A binder for this site must cover a patch of hydrophobic side chains while also accommodating the histidines and charged residues around it. Removing nonpolar surface from water is generally favorable, but a polar group that loses its water needs a new partner. The target is an AAA family ATPase from the Vibrio harveyi group, possibly a single domain of it. All structures and binding outcomes here are computed predictions, not experimental measurements.

Target sequence: MINELQKLIEQNAITAIIGEPCTGKSWLLSHYSDKGVMIDNRYKAMESGSGEITLDQFLEAVNSEQKFVCLDESQLYKHHHIIELAKLILPQDKKLLIVSQFEESLPLKELIQACSEQNNAPISLLRLNSWSSESASPKSFEISSISLSF

Starting minibinder, 69 residues: NLENLSKVEAIKILAEQIREAKAEGGDPREISRLTKQMMRLYFELIDDPDADEDDRRYAAIEIRRAFRN

Folding the sequences together gives this model.
């Protein structure tokens, strides 16, 4: 299961991971913690009222030697921050994982445009539908590719 | 020197200085200082709702050139 999901994620420069709480989003991201810059501002948003991506987080993502940049709780971030981060890291041959509860919270059209400017590659959309406690893995998921229509 | 320039113009100059310093084997501390100054201006540019999208695009191109080895 995890090897199949990682192959699908790693074939495209951008993967959006969508699912309700407890469907396996954090489990999936945990497999990238040793090879990616992780941005999760949920506690900062709770404490300070702002969960926006900071200058220091941008610098870490751009300057890191690691090949993955992971945005957890992406509904917290401004769309233009997500878009501009993608524009900066994609030319570095890095991959962006964007995790959210809702597809509508993501600037997918603009992200597809950023991909097309680099390699004209599609975005992977991974939906996690349910979790299996018995196998400690997602029980049901769907994956598709999204690209610009001409 | 930079005080009368637009953010895009200042970013371009800083990116050029970073590239030149890297190519000459310059002081890593100075390169880090210039990089942080450049990225602060970029962050201000992308957060400005009135900023021209072409300016953001141009600044991103210059910044990418500064990060290439």
């Amino acid at each position: 299961m995890i090897n199949e999901l990682q192959k699908l994620i790693e074939q495209n420069a951008i993967t959006a991971i969508i699912g309700e709480p407890c469907t396996g989003k954090s489990w999936l991201l945990s497999h990238y913690s040793d090879k990616g810059v992780m941005i999760d501002n949920r506690y900062k948003a709770m404490e300070s009222g702002s969960g926006e991506i900071t200058l220091d987080q941008f610098l870490e993502a751009v300057n890191s030697e690691q090949k993955f940049v992971c945005l957890d709780e992406s509904q917290l971030y401004k769309h233009h921050h997500i878009i501009e981060l993608a524009k900066l890291i994609l030319p570095q041959d890095k991959k962006l994982l964007i995790v959210s509860q809702f597809e509508e919270s993501l600037p997918l059209k603009e992200l597809i445009q950023a991909c097309s400017e680099q390699n004209n590659a599609p975005i992977s959309l991974l939906r996690l539908n349910s979790w299996s406690s018995e196998s400690a893995s997602p029980k049901s998921f769907e994956i598709s590719s999204i690209s610009l229509s001409f | 020197n930079l005080e009368n320039l637009s953010k895009v113009e200042a970013i371009k100059i800083l990116a050029e200085q970073i590239r030149e310093a890297k190519a000459e084997g310059g002081d890593p501390r100075e390169i880090s200082r210039l990089t942080k100054q450049m990225m602060r201006l970029y962050f201000e540019l992308i957060d400005d709702p009135d900023a021209d999208e072409d300016d953001r695009r141009y600044a991103a191109i210059e910044i990418r050139r500064a990060f290439r080895n």

The binder meets the target with its second and third helices. From helix 2, M39, R40, Y42, F43 and I46 lie against a surface that includes target L55, F58, L59 and L88, while D47 faces target H80 and H81. From helix 3, I63, R64 and F67 reach target L88, P91 and V62. Each trial mutates the incumbent, the best design so far, and is judged against it.

## Trial 1: D47S

For D47S, the predicted binding verdict is unfavorable. Binder D47, on helix 2, hydrogen bonds to target H80 and H81, whereas the serine variant cannot be placed reliably on the target. Serine is shorter and uncharged, so it probably cannot replace the carboxylate as a partner for these histidines. D47 stays.

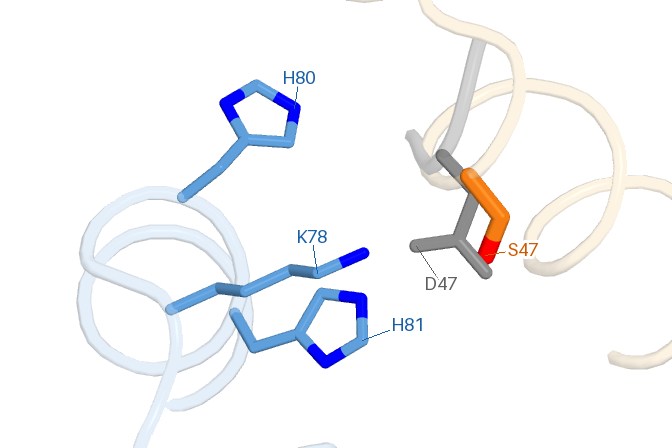
D47S near target K78, H80 and H81, with the old side chain in gray, the new one in orange and target residues in blue. Only one of the repeated predictions is pictured each time, with dashes for its possible hydrogen bonds; the text follows the consensus of the predictions, so the two can differ.

## Trial 2: R56K

Following R56K, predicted affinity increases over that of the incumbent. The arginine, on binder helix 3, only grazes target E84, and the lysine makes no lasting contact with the target. Both carry a positive charge, and the contacts do not explain the gain. K56 is carried forward.

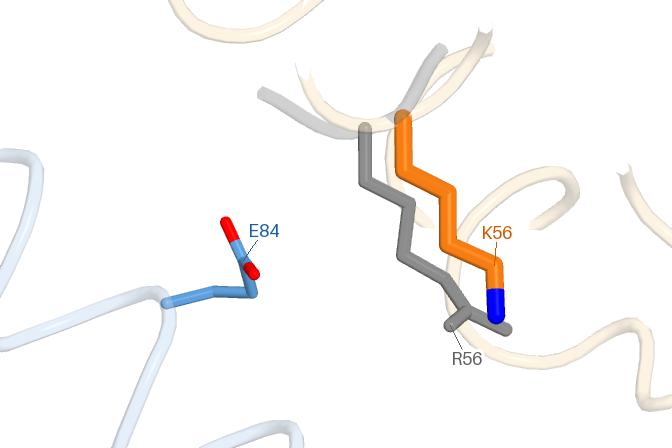
R56K beside target E84.

## Trial 3: Y42A

Y42A is predicted to make the binder far less potent at binding than the incumbent. Binder Y42, on helix 2, both rests against target E84 and hydrogen bonds to it. With alanine, no dependable bound arrangement emerges. The ring and its hydroxyl disappear together, so the loss may reflect packing, hydrogen bonding or both. Y42 is retained.

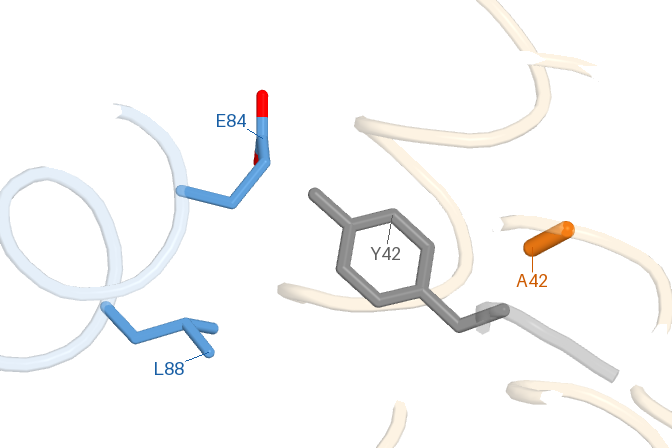
Y42A with target E84 and L88.

## Trial 4: M39L

The computed verdict on M39L is unfavorable for binding. In the incumbent, M39 of helix 2 lies against target L55 and L59, but the leucine variant has no well-defined position on the target. Both side chains are hydrophobic, which suggests that shape matters: leucine branches and does not reach as far. The mutation is dropped.

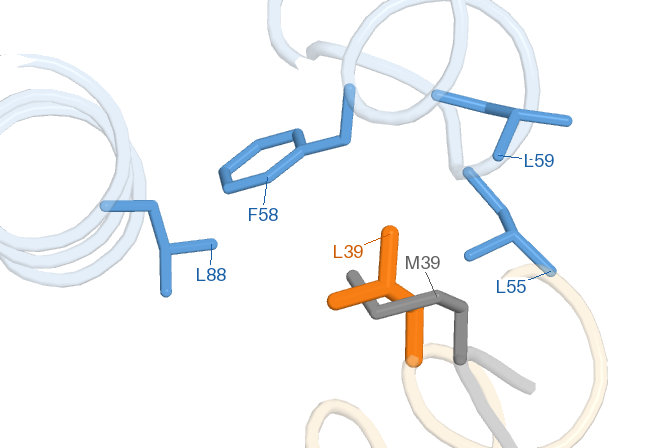
M39L among target L55, F58, L59 and L88.

## Trial 5: R64V

With R64V, modelled affinity rises greatly relative to the incumbent. The arginine on binder helix 3 touches target P91, while valine contacts both L88 and P91. Helix 2 adjusts too: binder Y42 gains packing against target F58 and L88, and binder F43 against target H81, although binder I46 loses its packing and backbone hydrogen bond with target H80.

A compact nonpolar side chain plausibly suits this leucine and proline surface better than a long charged one, and may let the rest of the interface settle. V64 joins K56 in the incumbent.

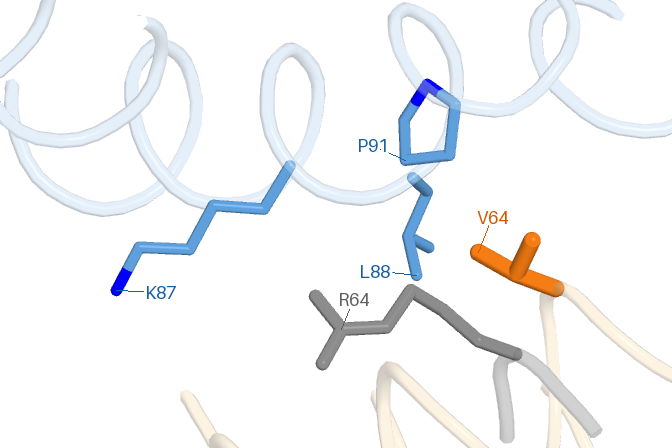
R64V alongside target K87, L88 and P91.

## Trial 6: D47Y

D47Y is expected to leave the binder much less potent at binding. The aspartate's hydrogen bonds to target H80 and H81 give way to a complex too uncertain to interpret. Tyrosine removes the charge and adds a bulky ring, probably a poor match for a spot that accommodates a small carboxylate. The incumbent keeps D47.

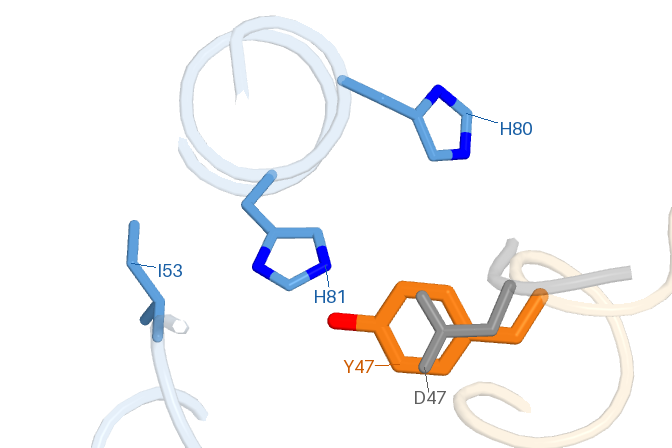
D47Y near target I53, H80 and H81.

## Trial 7: K36E, Y42M, F43Y, D47I

Taking K36E, Y42M, F43Y and D47I together, the predicted binding verdict is strongly unfavorable. All lie on helix 2. Binder K36 forms a salt bridge with target D56 and touches L59, whereas glutamate, which shares the charge of D56, holds no contact. Methionine at binder position 42 likewise loses the tyrosine's contacts with target F58, E84 and L88.

Binder Y43 still meets target T54, L55 and F58, and trades contact with H81 for a hydrogen bond to the I53 backbone. Binder I47 replaces the aspartate's interactions with packing against target F58 and H81 and a backbone hydrogen bond to H80. The binder shifts and gains salt bridges from helix 3, apparently without making up for the losses. No single mutation can be blamed, and none is kept.

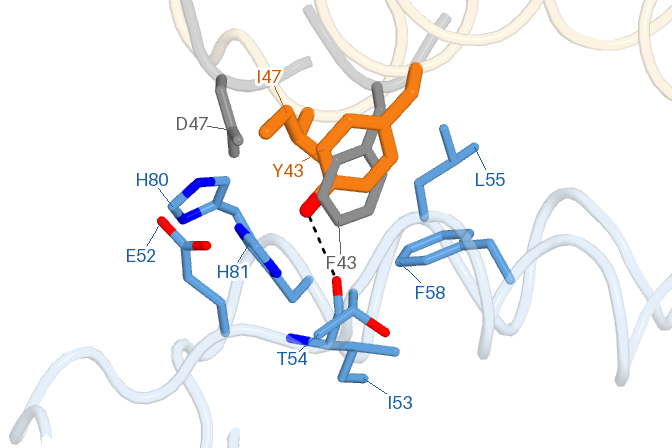
F43Y and D47I with target I53, T54, L55, F58, H80 and H81.

## Trial 8: M39K, F43S, A60F, F67Y

After M39K, F43S, A60F and F67Y, computed affinity falls far below the incumbent's. On helix 2, K39 exchanges methionine's contacts with target F58 and L59 for contact with L55 and a salt bridge to D56. Binder S43 loses the phenylalanine's hold on target T54, L55, F58 and H81. On helix 3, where A60 only brushed target L88, F60 spreads across L55, F58, L59, V62 and L88. Binder position 67 moves from target V62 and N63 to L59.

The binder sits differently, and its Y42 no longer hydrogen bonds to target E84. The extensive packing of F60 may therefore displace the old interface more than add to it, though the individual effects cannot be separated. The set is discarded.

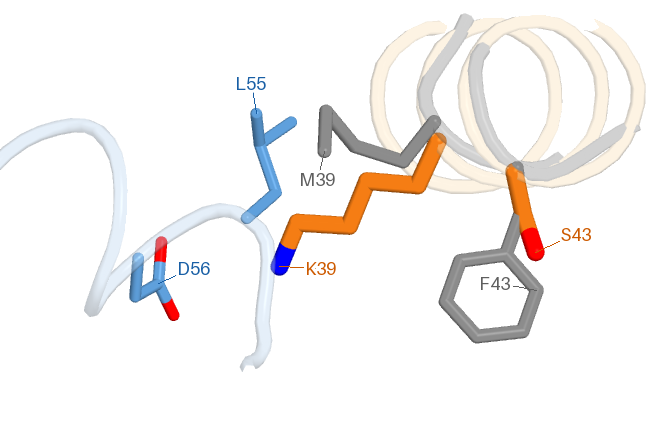
M39K and F43S near target L55 and D56, with the old binder laid onto the new pose.

## Trial 9: D47E

D47E is predicted to render the binder less potent at binding than the incumbent. Glutamate preserves the hydrogen bonds to target H80 and H81, packs against H81 and adds a salt bridge to K78. Elsewhere, however, binder Y42 loses target F58, and binder I46 loses target H81. The extra methylene may nudge helix 2 out of its close fit, so length appears to matter as well as charge. D47 remains.

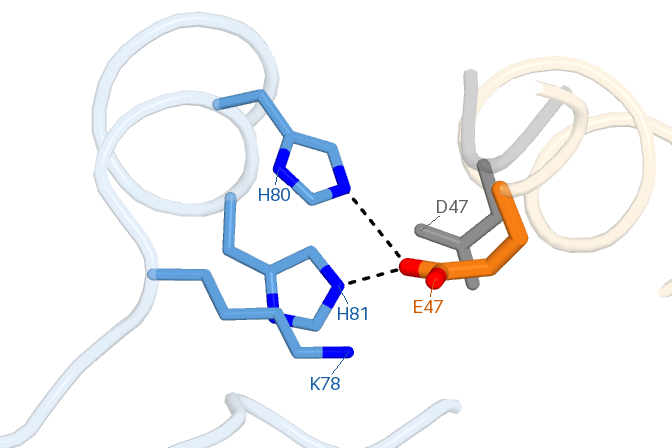
D47E with target K78, H80 and H81.

## Trial 10: R68Y

For R68Y, the modelled binding verdict is unfavorable. Binder R68, in the loop after helix 3, hydrogen bonds to the backbone of target P91, a residue that tyrosine scarcely reaches. Arginine's flexible chain is well suited to bringing a donor to a backbone carbonyl, and losing that bond is the likely cost. R68 stays.

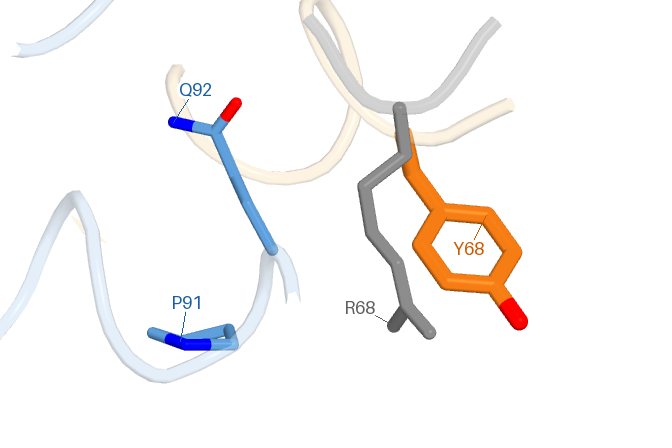
R68Y beside target P91 and Q92.

## Trial 11: V64Y

Predicted affinity drops sharply from the incumbent's after V64Y. Valine contacts target L88 and P91, while tyrosine leaves L88 and lies against P91 and Q92. Binder M39 and Y42 both lose target F58, and binder R68 loses its bond to the P91 backbone. The ring seems too large for the space that valine fills, with effects extending to helix 2. V64 is retained.

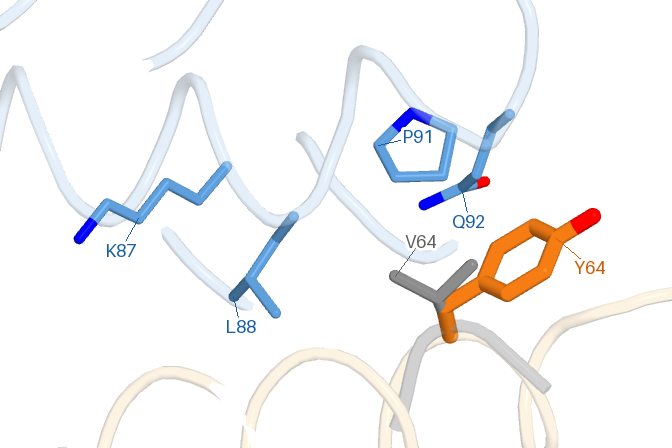
V64Y among target K87, L88, P91 and Q92.

## Trial 12: F43R

F43R is expected to make the binder far less potent at binding. Binder F43 nestles against target T54, L55, F58 and H81, and the arginine variant yields no trustworthy placement. A charged group is costly to take out of water, and it probably cannot substitute for a phenyl ring on this largely nonpolar surface. The mutation is dropped.

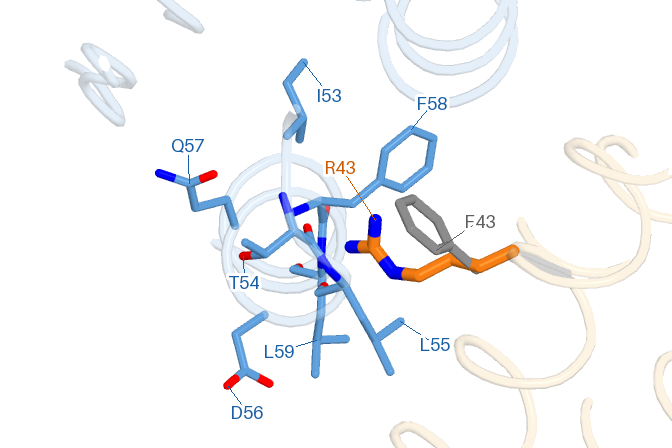
F43R near target T54, L55, F58 and their neighbors, with the variant laid onto the earlier design's pose.

## Trial 13: F67L

On F67L, the predicted binding verdict is favorable. The phenylalanine, at the end of binder helix 3, touches target V62 and N63, while leucine touches only V62. A smaller hydrophobic side chain may fit this edge more easily, but the contacts alone do not account for the improvement. L67 is carried forward with K56 and V64.

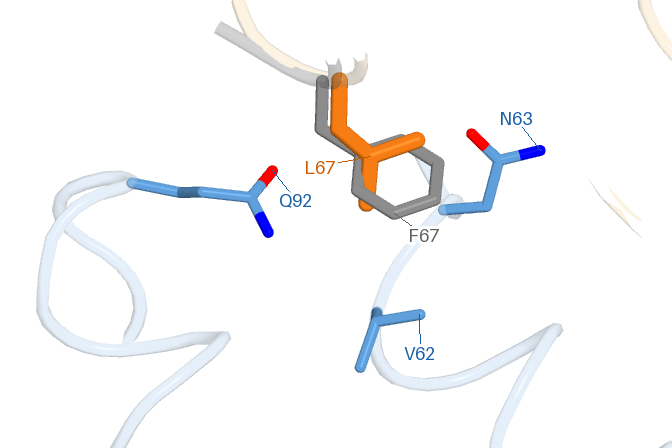
F67L with target V62, N63 and Q92.

## Trial 14: Y42D, F43S, L67F, R68L

Following Y42D, F43S, L67F and R68L, modelled affinity decreases greatly against the new incumbent. The variant has no reliable docked position, so its contacts cannot be read. It lacks the rings of binder Y42 and F43 that cover target F58, as well as the arginine that bonds to the backbone of target P91, and it reverses the preceding gain beside target V62. Earlier single mutations make the loss of the rings a plausible cause, but this trial cannot apportion the damage. None of these changes is kept.

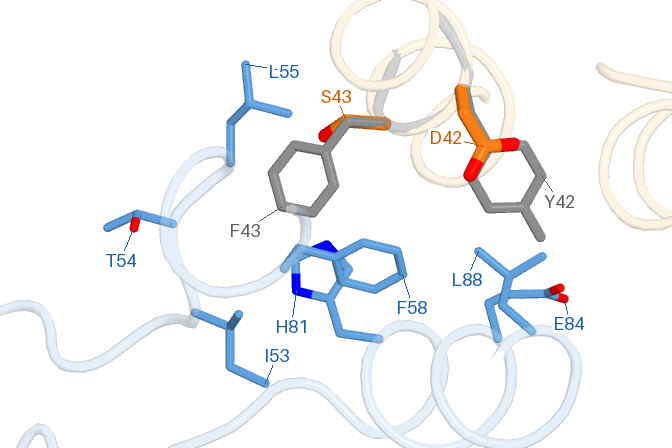
F43S and Y42D near target L55, F58, H81, E84 and L88, with the variant laid onto the earlier design's pose.

## Trial 15: V64W

V64W is computed to leave the binder much less potent at binding. Tryptophan gives up valine's contact with target L88, lies against P91 and Q92, and hydrogen bonds to the P91 backbone. Binder R68 loses its own bond to that backbone, and binder M39 loses target V62. As with tyrosine, the likely lesson is that a large side chain here sacrifices the fit against L88. V64 stays.

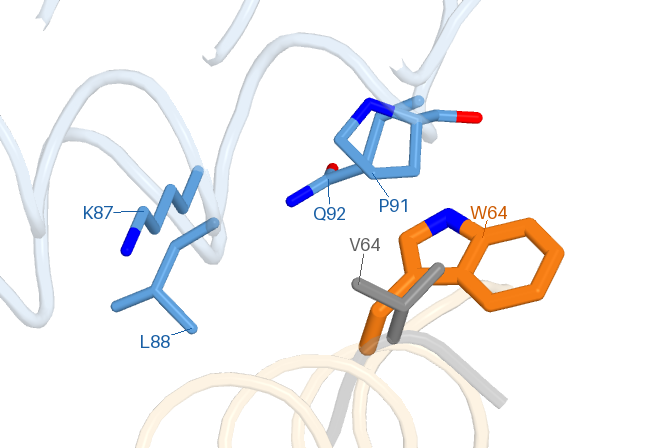
V64W alongside target K87, L88, P91 and Q92.

## Trial 16: M39W, Y42W, V64W, L67H

For M39W, Y42W, V64W and L67H combined, the predicted binding verdict is heavily unfavorable. The original residues together cover target F58, L59, V62, L88 and P91, and the variant finds no convincing way to sit on the target. So much added bulk may crowd the interface. Because V64W is already very damaging alone, the result says little about the other mutations. The incumbent is unchanged.

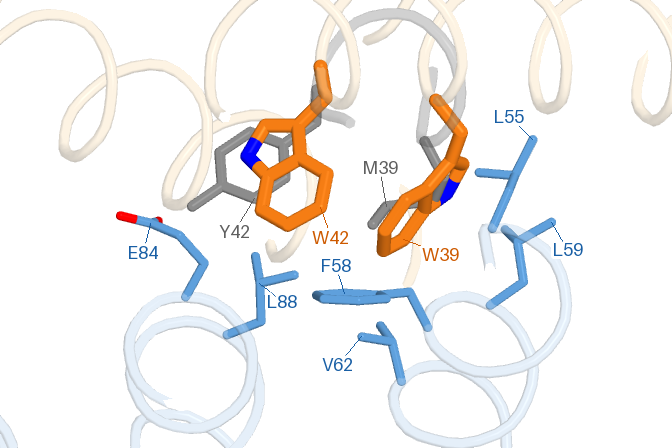
M39W and Y42W among target L55, F58, L59, V62, E84 and L88.

## Trial 17: S6E, A10G, M39F, A51V

With S6E, A10G, M39F and A51V, predicted affinity increases over the incumbent's. Binder positions 6 and 10, on helix 1, and 51, in a loop, make no persistent target contact before or after. Binder F39 meets target F58, L59 and V62, just as methionine did. On helix 3, E53 gains a salt bridge to target K87, and K56 now lies against target E84 and forms a salt bridge with it.

A rigid phenyl ring may cover the hydrophobic patch well while offering the reach that leucine lacked. Still, M39F is not tested alone, and the other mutations could act indirectly, so the credit belongs to the group. All four are kept.

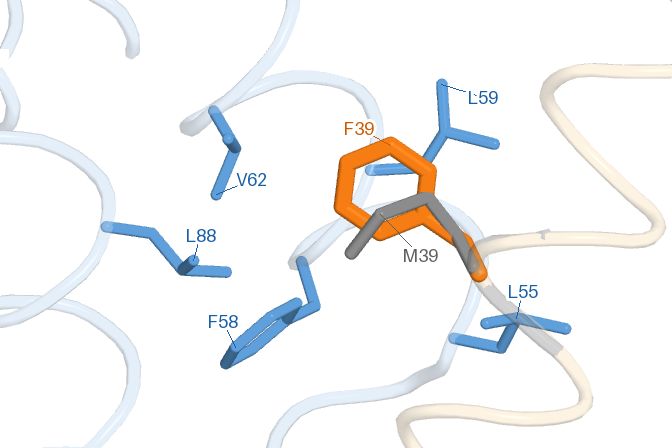
M39F with target L55, F58, L59, V62 and L88.

## The final design and what the target wants

The best design overall comes from trial 17 and is predicted to bind far better than the starting design, with a confidently modelled interface. It carries S6E, A10G, M39F, A51V, R56K, R64V and F67L.

Final sequence: NLENLEKVEGIKILAEQIREAKAEGGDPREISRLTKQMFRLYFELIDDPDVDEDDKRYAAIEIVRALRN

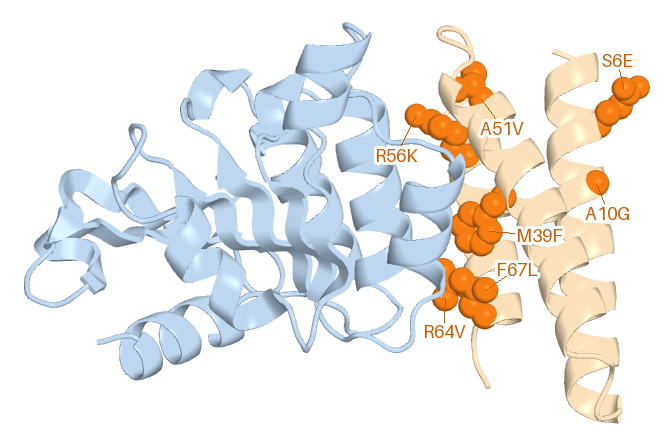
The whole final complex, with the target in pale blue, the binder in pale orange and the side chains that differ from the start as orange spheres.

The predictions favor a hydrophobic center on binder helix 2, laid over target L55, F58, L59, V62 and L88. They prefer phenylalanine at binder position 43, and at 42 a tyrosine that both packs and hydrogen bonds to target E84. Position 39 appears to suit a nonpolar side chain with reach, such as methionine or phenylalanine. On helix 3, they favor compact valine at 64 against target L88 and P91, and leucine at 67 against target V62. Binder I46 and I63 add packing, although neither is varied.

Around this center, the predictions favor polar groups of suitable length: aspartate at binder position 47 for target H80 and H81, and arginine at 68 for the backbone of target P91. Binder K36, E53 and K56 pair with target D56, K87 and E84 respectively, though the value of each salt bridge is not isolated. The changes to avoid, by these predictions, are stripping the ring from 42, putting arginine at 43 or leucine at 39, replacing the aspartate at 47 even with glutamate, trading the arginine at 68 for tyrosine, and placing a long or bulky side chain at 64.